# Designing a nanobody against a bacterial DUF2442 domain-containing protein

Target, the DUF2442 domain-containing protein: MPGIVTLAAEVTNVSMHCFWLLLGDEELAVPFAAFPWFKSATIEQLSNVERPSENHLYWPQLDMDLSIESIRKPENFPLISRAVDG

Starting nanobody, numbered sequentially along the chain: QVQLQESGGGLVQPGGSLRLSCAASGFTFSNYVMYWVRQAPEKGLEWVSTINGFGDITYYKDSVKGRFTVSRDNAKNTLYLQMNSLKPEDAAQYYCAKGLFNYDDDPYDPDYIYYRGQGTQVTVSS

Folding the sequences together gives this model.
Amino acid sequence: MPGIVTLAAEVTNVSMHCFWLLLGDEELAVPFAAFPWFKSATIEQLSNVERPSENHLYWPQLDMDLSIESIRKPENFPLISRAVDG
Amino acid sequence: QVQLQESGGGLVQPGGSLRLSCAASGFTFSNYVMYWVRQAPEKGLEWVSTINGFGDITYYKDSVKGRFTVSRDNAKNTLYLQMNSLKPEDAAQYYCAKGLFNYDDDPYDPDYIYYRGQGTQVTVSS
Repeated sequence: MPGIVTLAAEVTNVSMHCFWLLLGDEELAVPFAAFPWFKSATIEQLSNVERPSENHLYWPQLDMDLSIESIRKPENFPLISRAVDG
Repeated sequence: QVQLQESGGGLVQPGGSLRLSCAASGFTFSNYVMYWVRQAPEKGLEWVSTINGFGDITYYKDSVKGRFTVSRDNAKNTLYLQMNSLKPEDAAQYYCAKGLFNYDDDPYDPDYIYYRGQGTQVTVSS
């Protein structure tokens, strides 16, 4: 059987304003202000995250596909909504 | 499975108007950036418009700006393109497309088009 490359992704912490991802040895904050779909998610929905490729995260229970780069540098993603203050 | 179905195309005189619709199913429509693209016989696929998941941010190809309006109704899982002041150069097969990601880094030249529908034909002739 060919080798399978498994990319690490784990939700490690949740606060009022963001949740945290551990991507191998990198930690990233995902602020709810820019990614509002997660704010009302259950712990099961939020923690059930997949990393299909190096720049791709998928939450199957929420049907969310995010590039990791949009989390690292949201200022480079002009389609992030401006409708909410945070 | 993702399904996109365009409708509303037809034959129109120069200066006329058409409203295209795109019915979406098989994914959570409101989460994703959506695009309108078109293809004329002598051109490749050409980007026309982009709208974010919430519908509050839109972008347009310069040649259609002021004439075309993209919108979405997330309660009905439907994307729209209102086309006014149509010109012969607008004649094409029009497709709606779903991006791979909820956010794209380049709304003017989408790199991550994942699905498109069958298309609807717009013909502009006198």

All structures and binding effects here are computed, and would need experiments to confirm them.

## Thr28 to Pro, Tyr32 to Asn, Ile57 to Arg and Phe101 to Tyr

Q: Would a candidate with these four swaps bind the target better or worse than the starting design?

A: Far worse, by prediction. In the starting binder, Thr28 hydrogen-bonds to target Asp63, and Tyr32 to target Asp63 and Asp65. Ile57 rests on target Leu79, and Phe101 lies against target His56, Asp65, Leu66 and Ser67. The candidate cannot be placed reliably on the target, and no single swap can be blamed. The starting design remains the parent sequence, the one on which further swaps are made.

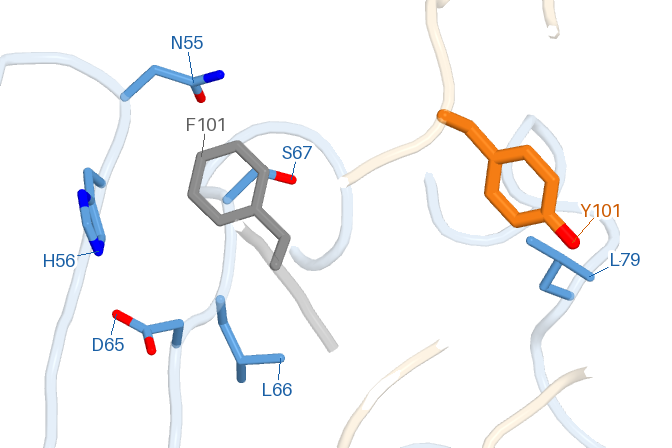
Phe101 to Tyr laid onto the starting pose, with the old side chain gray, the new one orange, and target residues including His56 and Asp65 blue. In every panel, a dashed line is a polar contact in that particular model; the text goes by what most predictions agree on, which may be fewer bonds.

## Tyr103 to Val

Q: Would Tyr103 to Val strengthen the binder's grip?

A: No, the predicted grip is much weaker. In the binder's CDR3 loop, Tyr103 hydrogen-bonds to the backbone of target Ala34 and nestles among target Phe35, Trp37, Leu79 and Ile80. With valine, no dependable binding arrangement emerges. It lacks the hydroxyl and is probably too small to replace the ring.

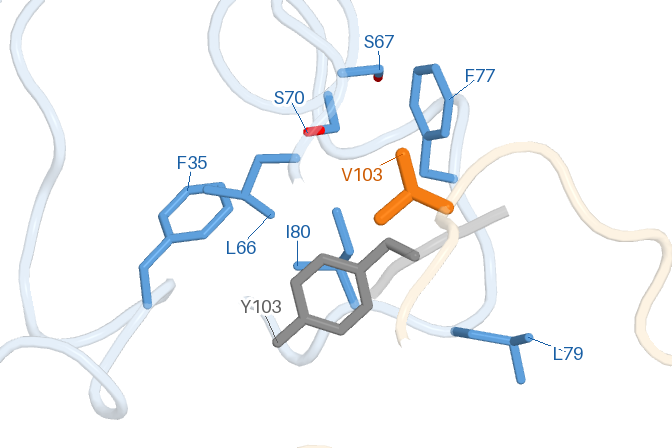
Tyr103 to Val, with target Phe35, Leu79 and Ile80.

## Gly53 to Pro

Q: Up, down, or flat: predicted binding after Gly53 to Pro?

A: Up. Gly53, in the binder's CDR2, has no lasting contact with the target, whereas proline leans against target Trp37. Its nonpolar ring suits an aromatic neighbor and may also stiffen the loop. Pro53 joins the parent sequence.

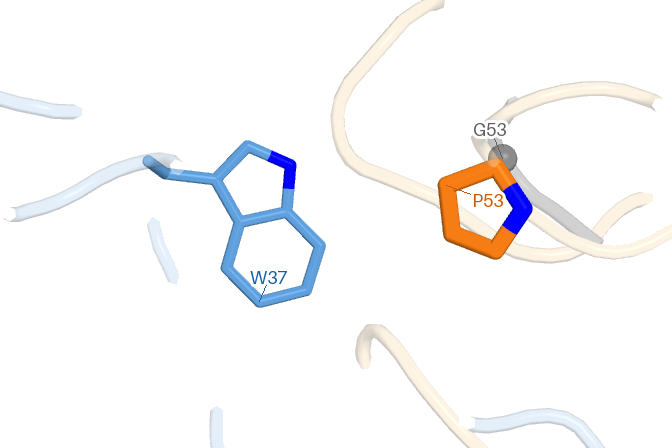
Gly53 to Pro, with target Trp37.

## Phe101 to Gln

Q: Is binding preserved in the Phe101 to Gln candidate?

A: No, it is predicted to fall sharply. This CDR3 ring covers target His56 and the stretch from Asp65 to Ser67 in the starting complex. The glutamine candidate finds no convincing placement, which suggests that a flexible, polar side chain cannot stand in for a flat aromatic surface here.

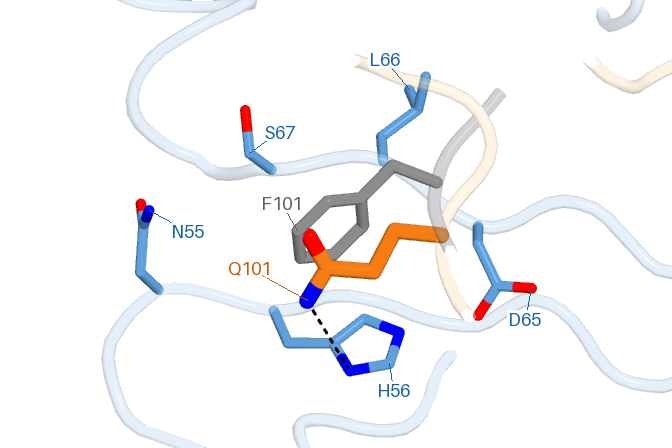
Phe101 to Gln, with target His56, Asp65, Leu66 and Ser67.

## Asp105 to Leu

Q: If we introduce Asp105 to Leu, should we expect the binder to improve?

A: No, expect a steep decline. Asp105 in CDR3 sits against target Phe77. Leucine keeps that contact and also reaches target Asn76. A greasy side chain beside an aromatic ring looks reasonable, and the contacts do not explain the loss.

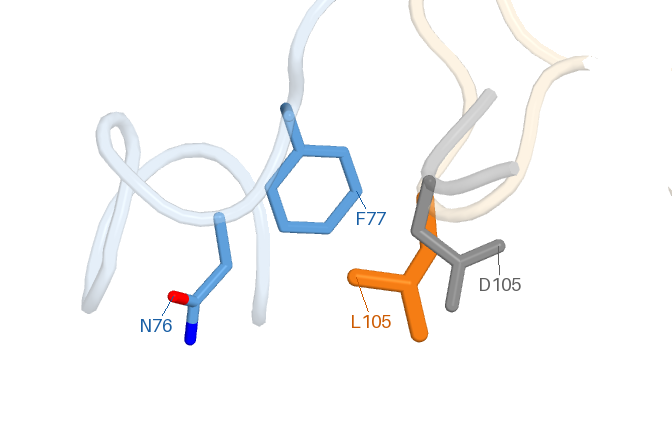
Asp105 to Leu, with target Asn76 and Phe77.

## Tyr32 to Lys

Q: Would one anticipate the Tyr32 to Lys candidate binding less well than the parent sequence?

A: No, better binding is predicted. In CDR1, Tyr32 hydrogen-bonds to the side chains of target Asp63 and Asp65, and to the Asp63 backbone. Lysine keeps the backbone bond and forms a salt bridge with Asp63, and its positive charge plausibly suits this acidic patch.

The binder also shifts. Its Asn31 meets target Trp37, Phe54 meets target Arg82, and Asp56 trades a hydrogen bond with target Ser81 for a salt bridge with Arg82. Target Leu79 loses its backbone bond from binder Asn52 and its contact with binder Ile57. The gain may owe something to this wider rearrangement. Lys32 is carried forward.

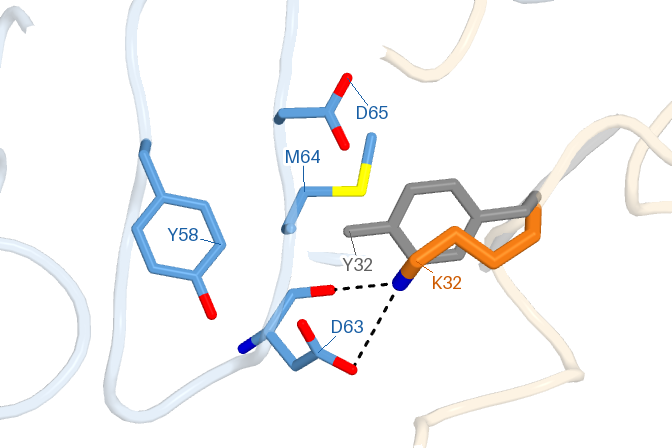
Tyr32 to Lys, with target Asp63, Met64 and Asp65.

## Thr28 to Pro, Pro53 to Leu, Phe101 to Tyr and Asn102 to Ser

Q: Would a candidate with these swaps bind better or worse than the parent sequence?

A: Much worse, as modelled. Binder Pro28 still touches target Asp63 but loses threonine's hydrogen bonds. Ser102 gives up asparagine's backbone hydrogen bond to target Asp65 and its contact with target Ile80. Leu53 adds a backbone bond with target Leu79, and Tyr101 reaches Asp65. The losses seem to outweigh these gains, though this candidate cannot separate the four effects.

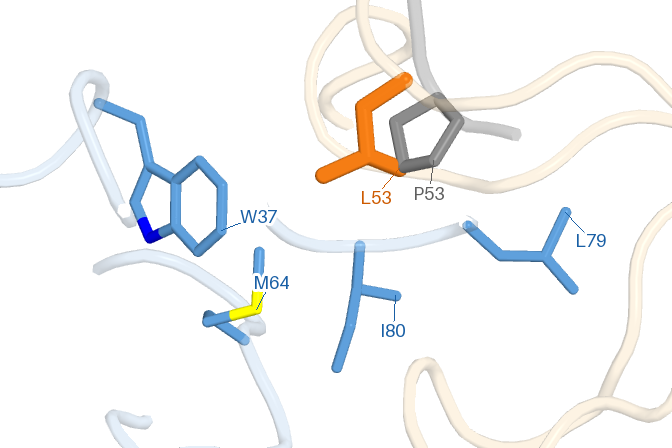
Pro53 to Leu, with target Trp37, Leu79 and Ile80.

## Asp104 to Gly

Q: Would Asp104 to Gly strengthen the binder's grip?

A: No, it weakens the computed grip. Asp104 in CDR3 only grazes target Phe77, and glycine is similarly peripheral. Its neighbors suffer, however: binder Asn102 loses its backbone bond to target Asp65, and Tyr103 leaves target Phe77 and Ile80. Glycine's flexibility may let the loop settle differently, unhelpfully so in this sequence.

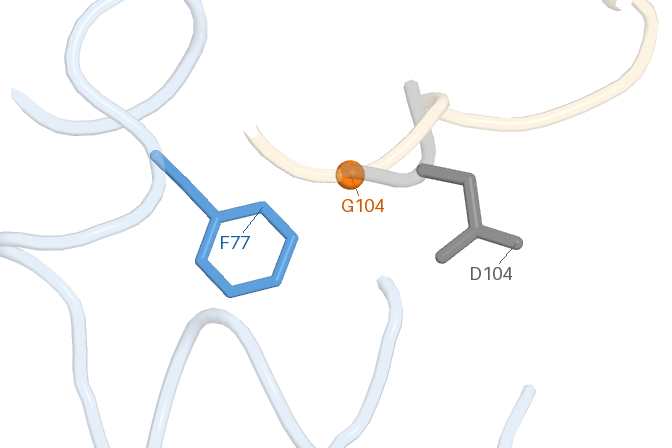
Asp104 to Gly, with target Phe77.

## Phe101 to Tyr

Q: Up, down, or flat: predicted binding after Phe101 to Tyr alone?

A: Flat. Either binder ring rests on target His56, and the hydroxyl adds no new contact. This swap is therefore unlikely to have driven the earlier combined losses. The parent sequence keeps phenylalanine.

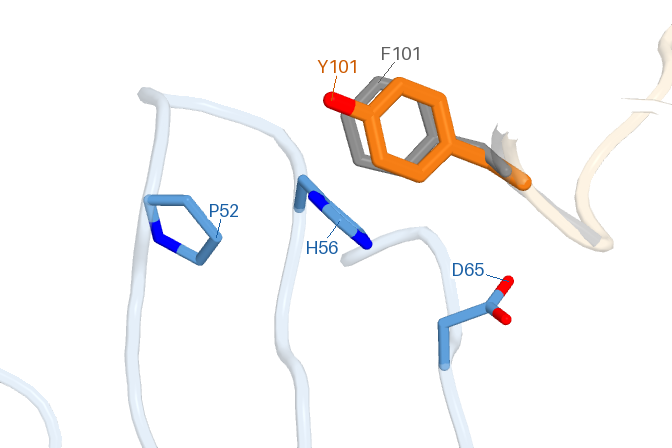
Phe101 to Tyr, with target Pro52, His56 and Asp65.

## Asn31 to Ile

Q: Is binding preserved in the Asn31 to Ile candidate?

A: No, predicted binding is reduced. Both side chains at this CDR1 position touch target Trp37 and Met64, but only asparagine hydrogen-bonds to the backbone of target Leu62 and Asp63. Losing those bonds apparently costs more than a new salt bridge between binder Lys32 and target Asp65 repays.

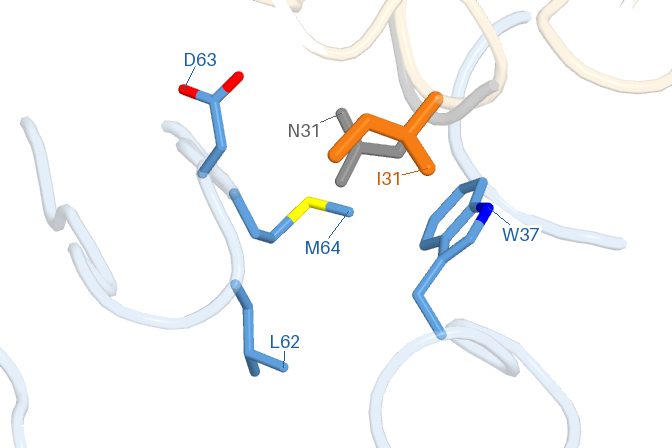
Asn31 to Ile, with target Trp37, Leu62, Asp63 and Met64.

## Thr28 to Pro

Q: If we introduce Thr28 to Pro alone, should we expect improvement?

A: No, expect a large decline. Thr28 in CDR1 holds target Asp63 through both backbone and side-chain hydrogen bonds. Proline, with neither an amide hydrogen nor a hydroxyl, merely sits against it. Binder Asn31 also loses its bond to the Asp63 backbone. This swap could account for much of the damage in both combinations that contain it.

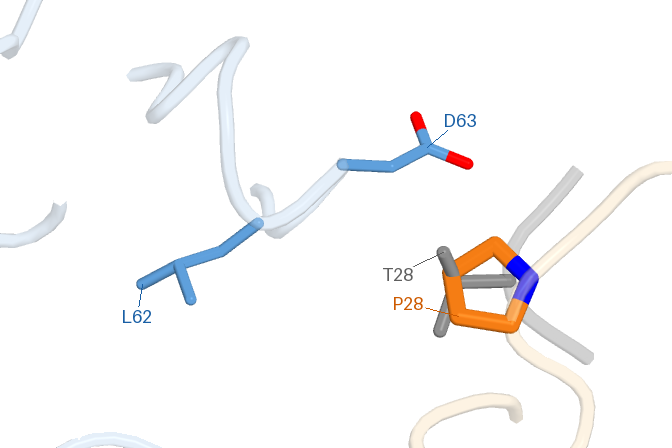
Thr28 to Pro, with target Leu62 and Asp63.

## Tyr103 to Arg

Q: Would one anticipate the Tyr103 to Arg candidate binding less well than the parent sequence?

A: Yes, far weaker binding is predicted. Binder Tyr103 now lies against target Phe77, Leu79 and Ile80, while arginine only brushes Leu79. A charged group seems poorly suited to this nonpolar patch. Together with the valine result, this points to a preference for the aromatic ring.

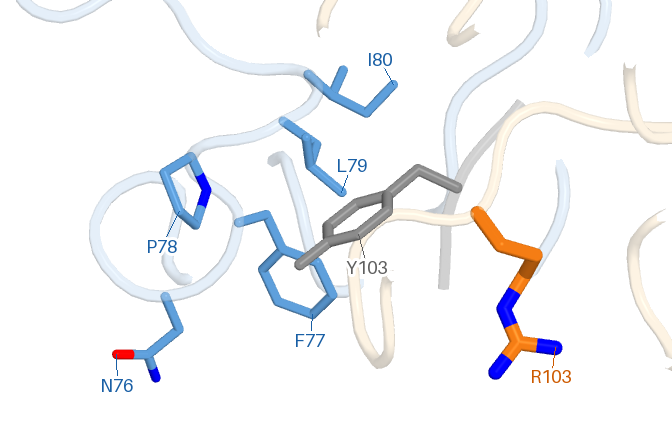
Tyr103 to Arg, with target Phe77, Leu79 and Ile80.

## Asp105 to Leu, with Lys32 present

Q: Would the Asp105 to Leu candidate bind better or worse than the current parent sequence?

A: Neither; the prediction is about the same. Leucine gives up aspartate's contact with target Phe77 and finds no stable partner, while binder Tyr103 slips off target Phe77 and Ile80. The contacts do not show why this is tolerated, but the same swap can evidently fare differently in different parent sequences. Asp105 stays.

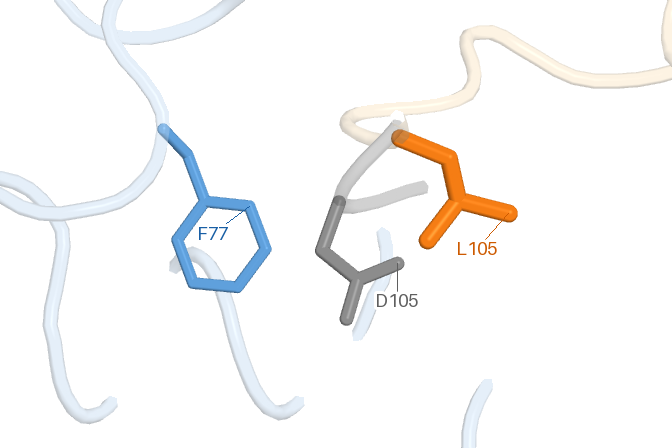
Asp105 to Leu, with target Phe77.

## Asn52 to Asp

Q: Would Asn52 to Asp strengthen the binder's grip?

A: No, the modelled grip weakens. This CDR2 residue stays against target Leu79 and gains a salt bridge with target Arg82. Elsewhere, binder Ile57 regains Leu79 and Tyr103 loses target Ile80. Placing a charge beside nonpolar Leu79 may cost more than the bridge returns, especially as binder Asp56 already pairs with Arg82.

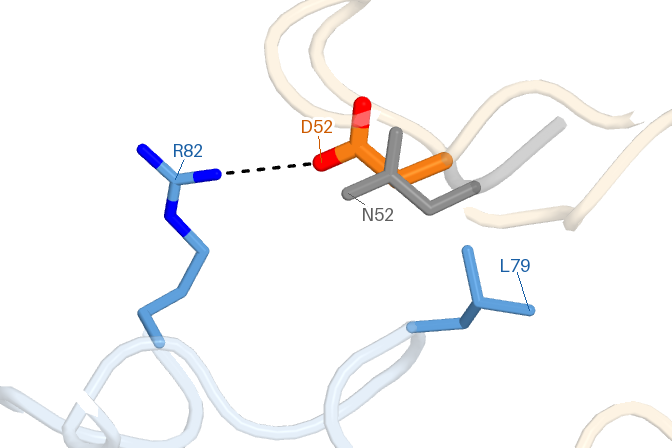
Asn52 to Asp, with target Leu79 and Arg82.

## Leu100 to Lys, Phe101 to Tyr, Asp104 to Gly and Asp106 to Asn

Q: Up, down, or flat: predicted binding after these four CDR3 swaps?

A: Up. Binder Gly104 now makes a backbone-to-backbone hydrogen bond with target Leu79, and Tyr101 stays on target His56. Lys100 and Asn106, replacing residues with no lasting contact, lightly touch target Asp65 and Leu79 respectively. Binder Tyr103 comes away from target Phe77 and Ile80.

Alone, Gly104 is unfavorable and Tyr101 neutral, so the glycine's effect may depend on its neighbors. A less negative loop might also suit the target's acidic patch, but no one swap can take the credit. All four enter the parent sequence.

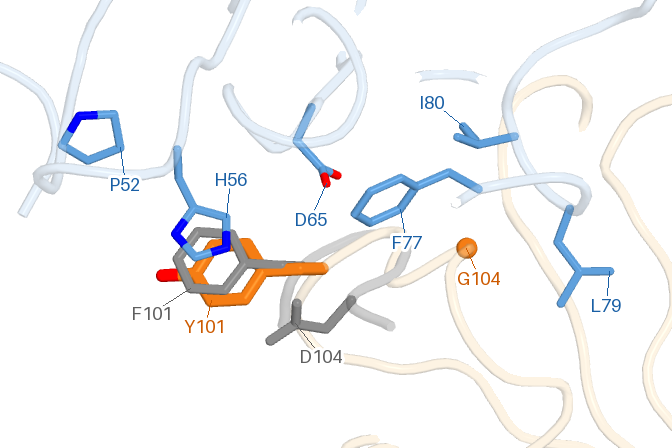
Phe101 to Tyr and Asp104 to Gly, with target His56, Asp65, Phe77 and Leu79.

## Lys32 to Tyr

Q: Is binding preserved when Lys32 to Tyr restores the original residue?

A: No, computed binding is greatly reduced. Tyrosine recovers its hydrogen bonds to target Asp63 and Asp65, but the salt bridge is gone. Among other changes, binder Phe54 leaves target Arg82 and Asn102 leaves target Ile80. Swaps in both directions favor lysine, probably for its charge and the placement it encourages.

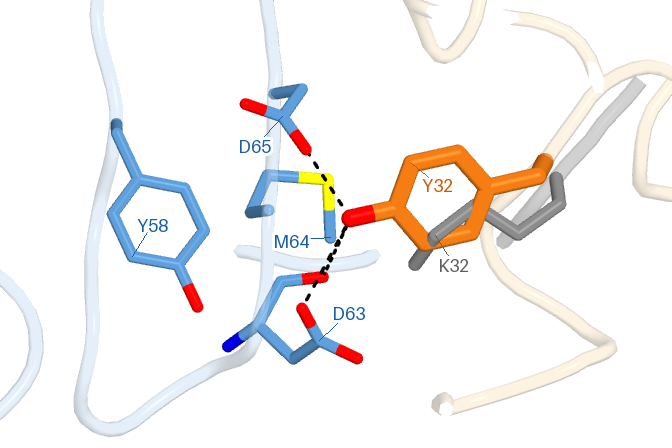
Lys32 to Tyr, with target Asp63, Met64 and Asp65.

## Val33 to Leu, Ile51 to Pro, Phe54 to Leu and Tyr101 to Leu

Q: If we introduce these swaps together, should we expect improvement?

A: No, expect a severe decline. In the parent sequence, Val33 presses on target Leu79 and Ile51 skims it. Phe54 covers target Pro36, Trp37 and Arg82, and Tyr101 meets target His56. The candidate has no trustworthy bound position. Removing two aromatic rings could be responsible, as could a proline distorting the base of CDR2, but the causes cannot be separated.

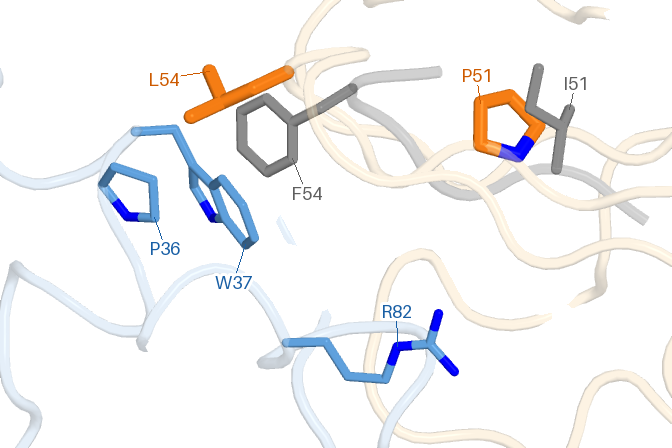
Phe54 to Leu and Ile51 to Pro, with target Pro36, Trp37 and Arg82.

## Asp105 to Ile

Q: Would one anticipate the Asp105 to Ile candidate binding less well than the parent sequence?

A: Yes, much weaker binding is predicted. Isoleucine keeps the contact with target Phe77, and binder Tyr103 gains one with target Ser67, but Gly104 loses its backbone bond with target Leu79. Given leucine's mixed results, position 105 may act through loop shape, in a way that depends on the rest of the binder. The parent sequence is unchanged.

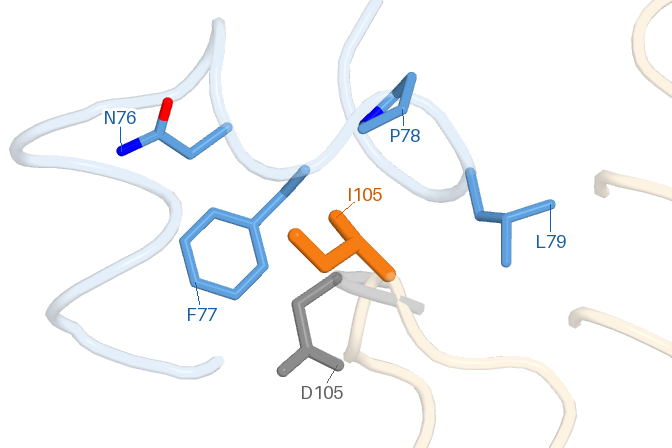
Asp105 to Ile, with target Asn76, Phe77, Pro78 and Leu79.

## What this target wants from a binder

The best design overall: QVQLQESGGGLVQPGGSLRLSCAASGFTFSNKVMYWVRQAPEKGLEWVSTINPFGDITYYKDSVKGRFTVSRDNAKNTLYLQMNSLKPEDAAQYYCAKGKYNYGDNPYDPDYIYYRGQGTQVTVSS

It carries Tyr32 to Lys, Gly53 to Pro, Leu100 to Lys, Phe101 to Tyr, Asp104 to Gly and Asp106 to Asn, and is predicted to bind far better than the start, with a confidently modelled interface.

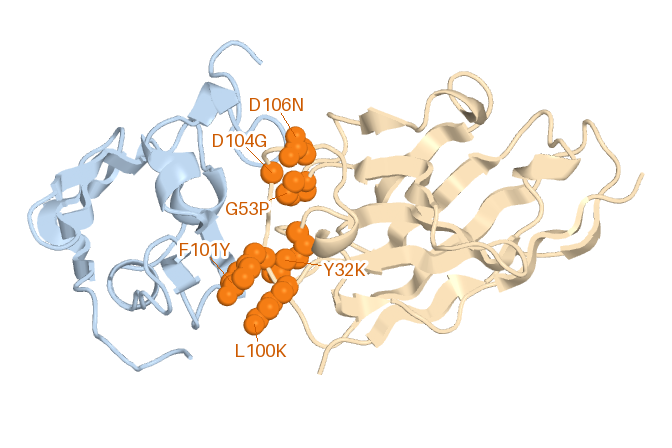
The final complex, with the target pale blue, the binder pale orange, and side chains that differ from the start as orange spheres.

Around target Asp63 and Asp65, the predictions favor hydrogen-bond donors and a positive charge, supplied by binder Thr28, Asn31, Lys32 and the backbone of Asn102. At target Trp37 they favor proline at binder position 53, next to the aromatic Phe54, while binder Asp56 pairs with target Arg82. Target Leu79 is surrounded by binder Val33, Thr50, Asn52 and Tyr59, with neutral asparagine preferred over aspartate at 52.

In CDR3, the predictions favor Phe or Tyr at 101, against target His56, and tyrosine at 103, although that residue is not among the final design's main contacts. Gly104 bonds to the backbone of target Leu79, but is favored only alongside its companion swaps.

They argue against proline at binder position 28, losing the amide at 31, removing the charge at 32, and giving up the rings at 101 or 103. Leucine or isoleucine at 105 is at best neutral, and can carry a large predicted cost.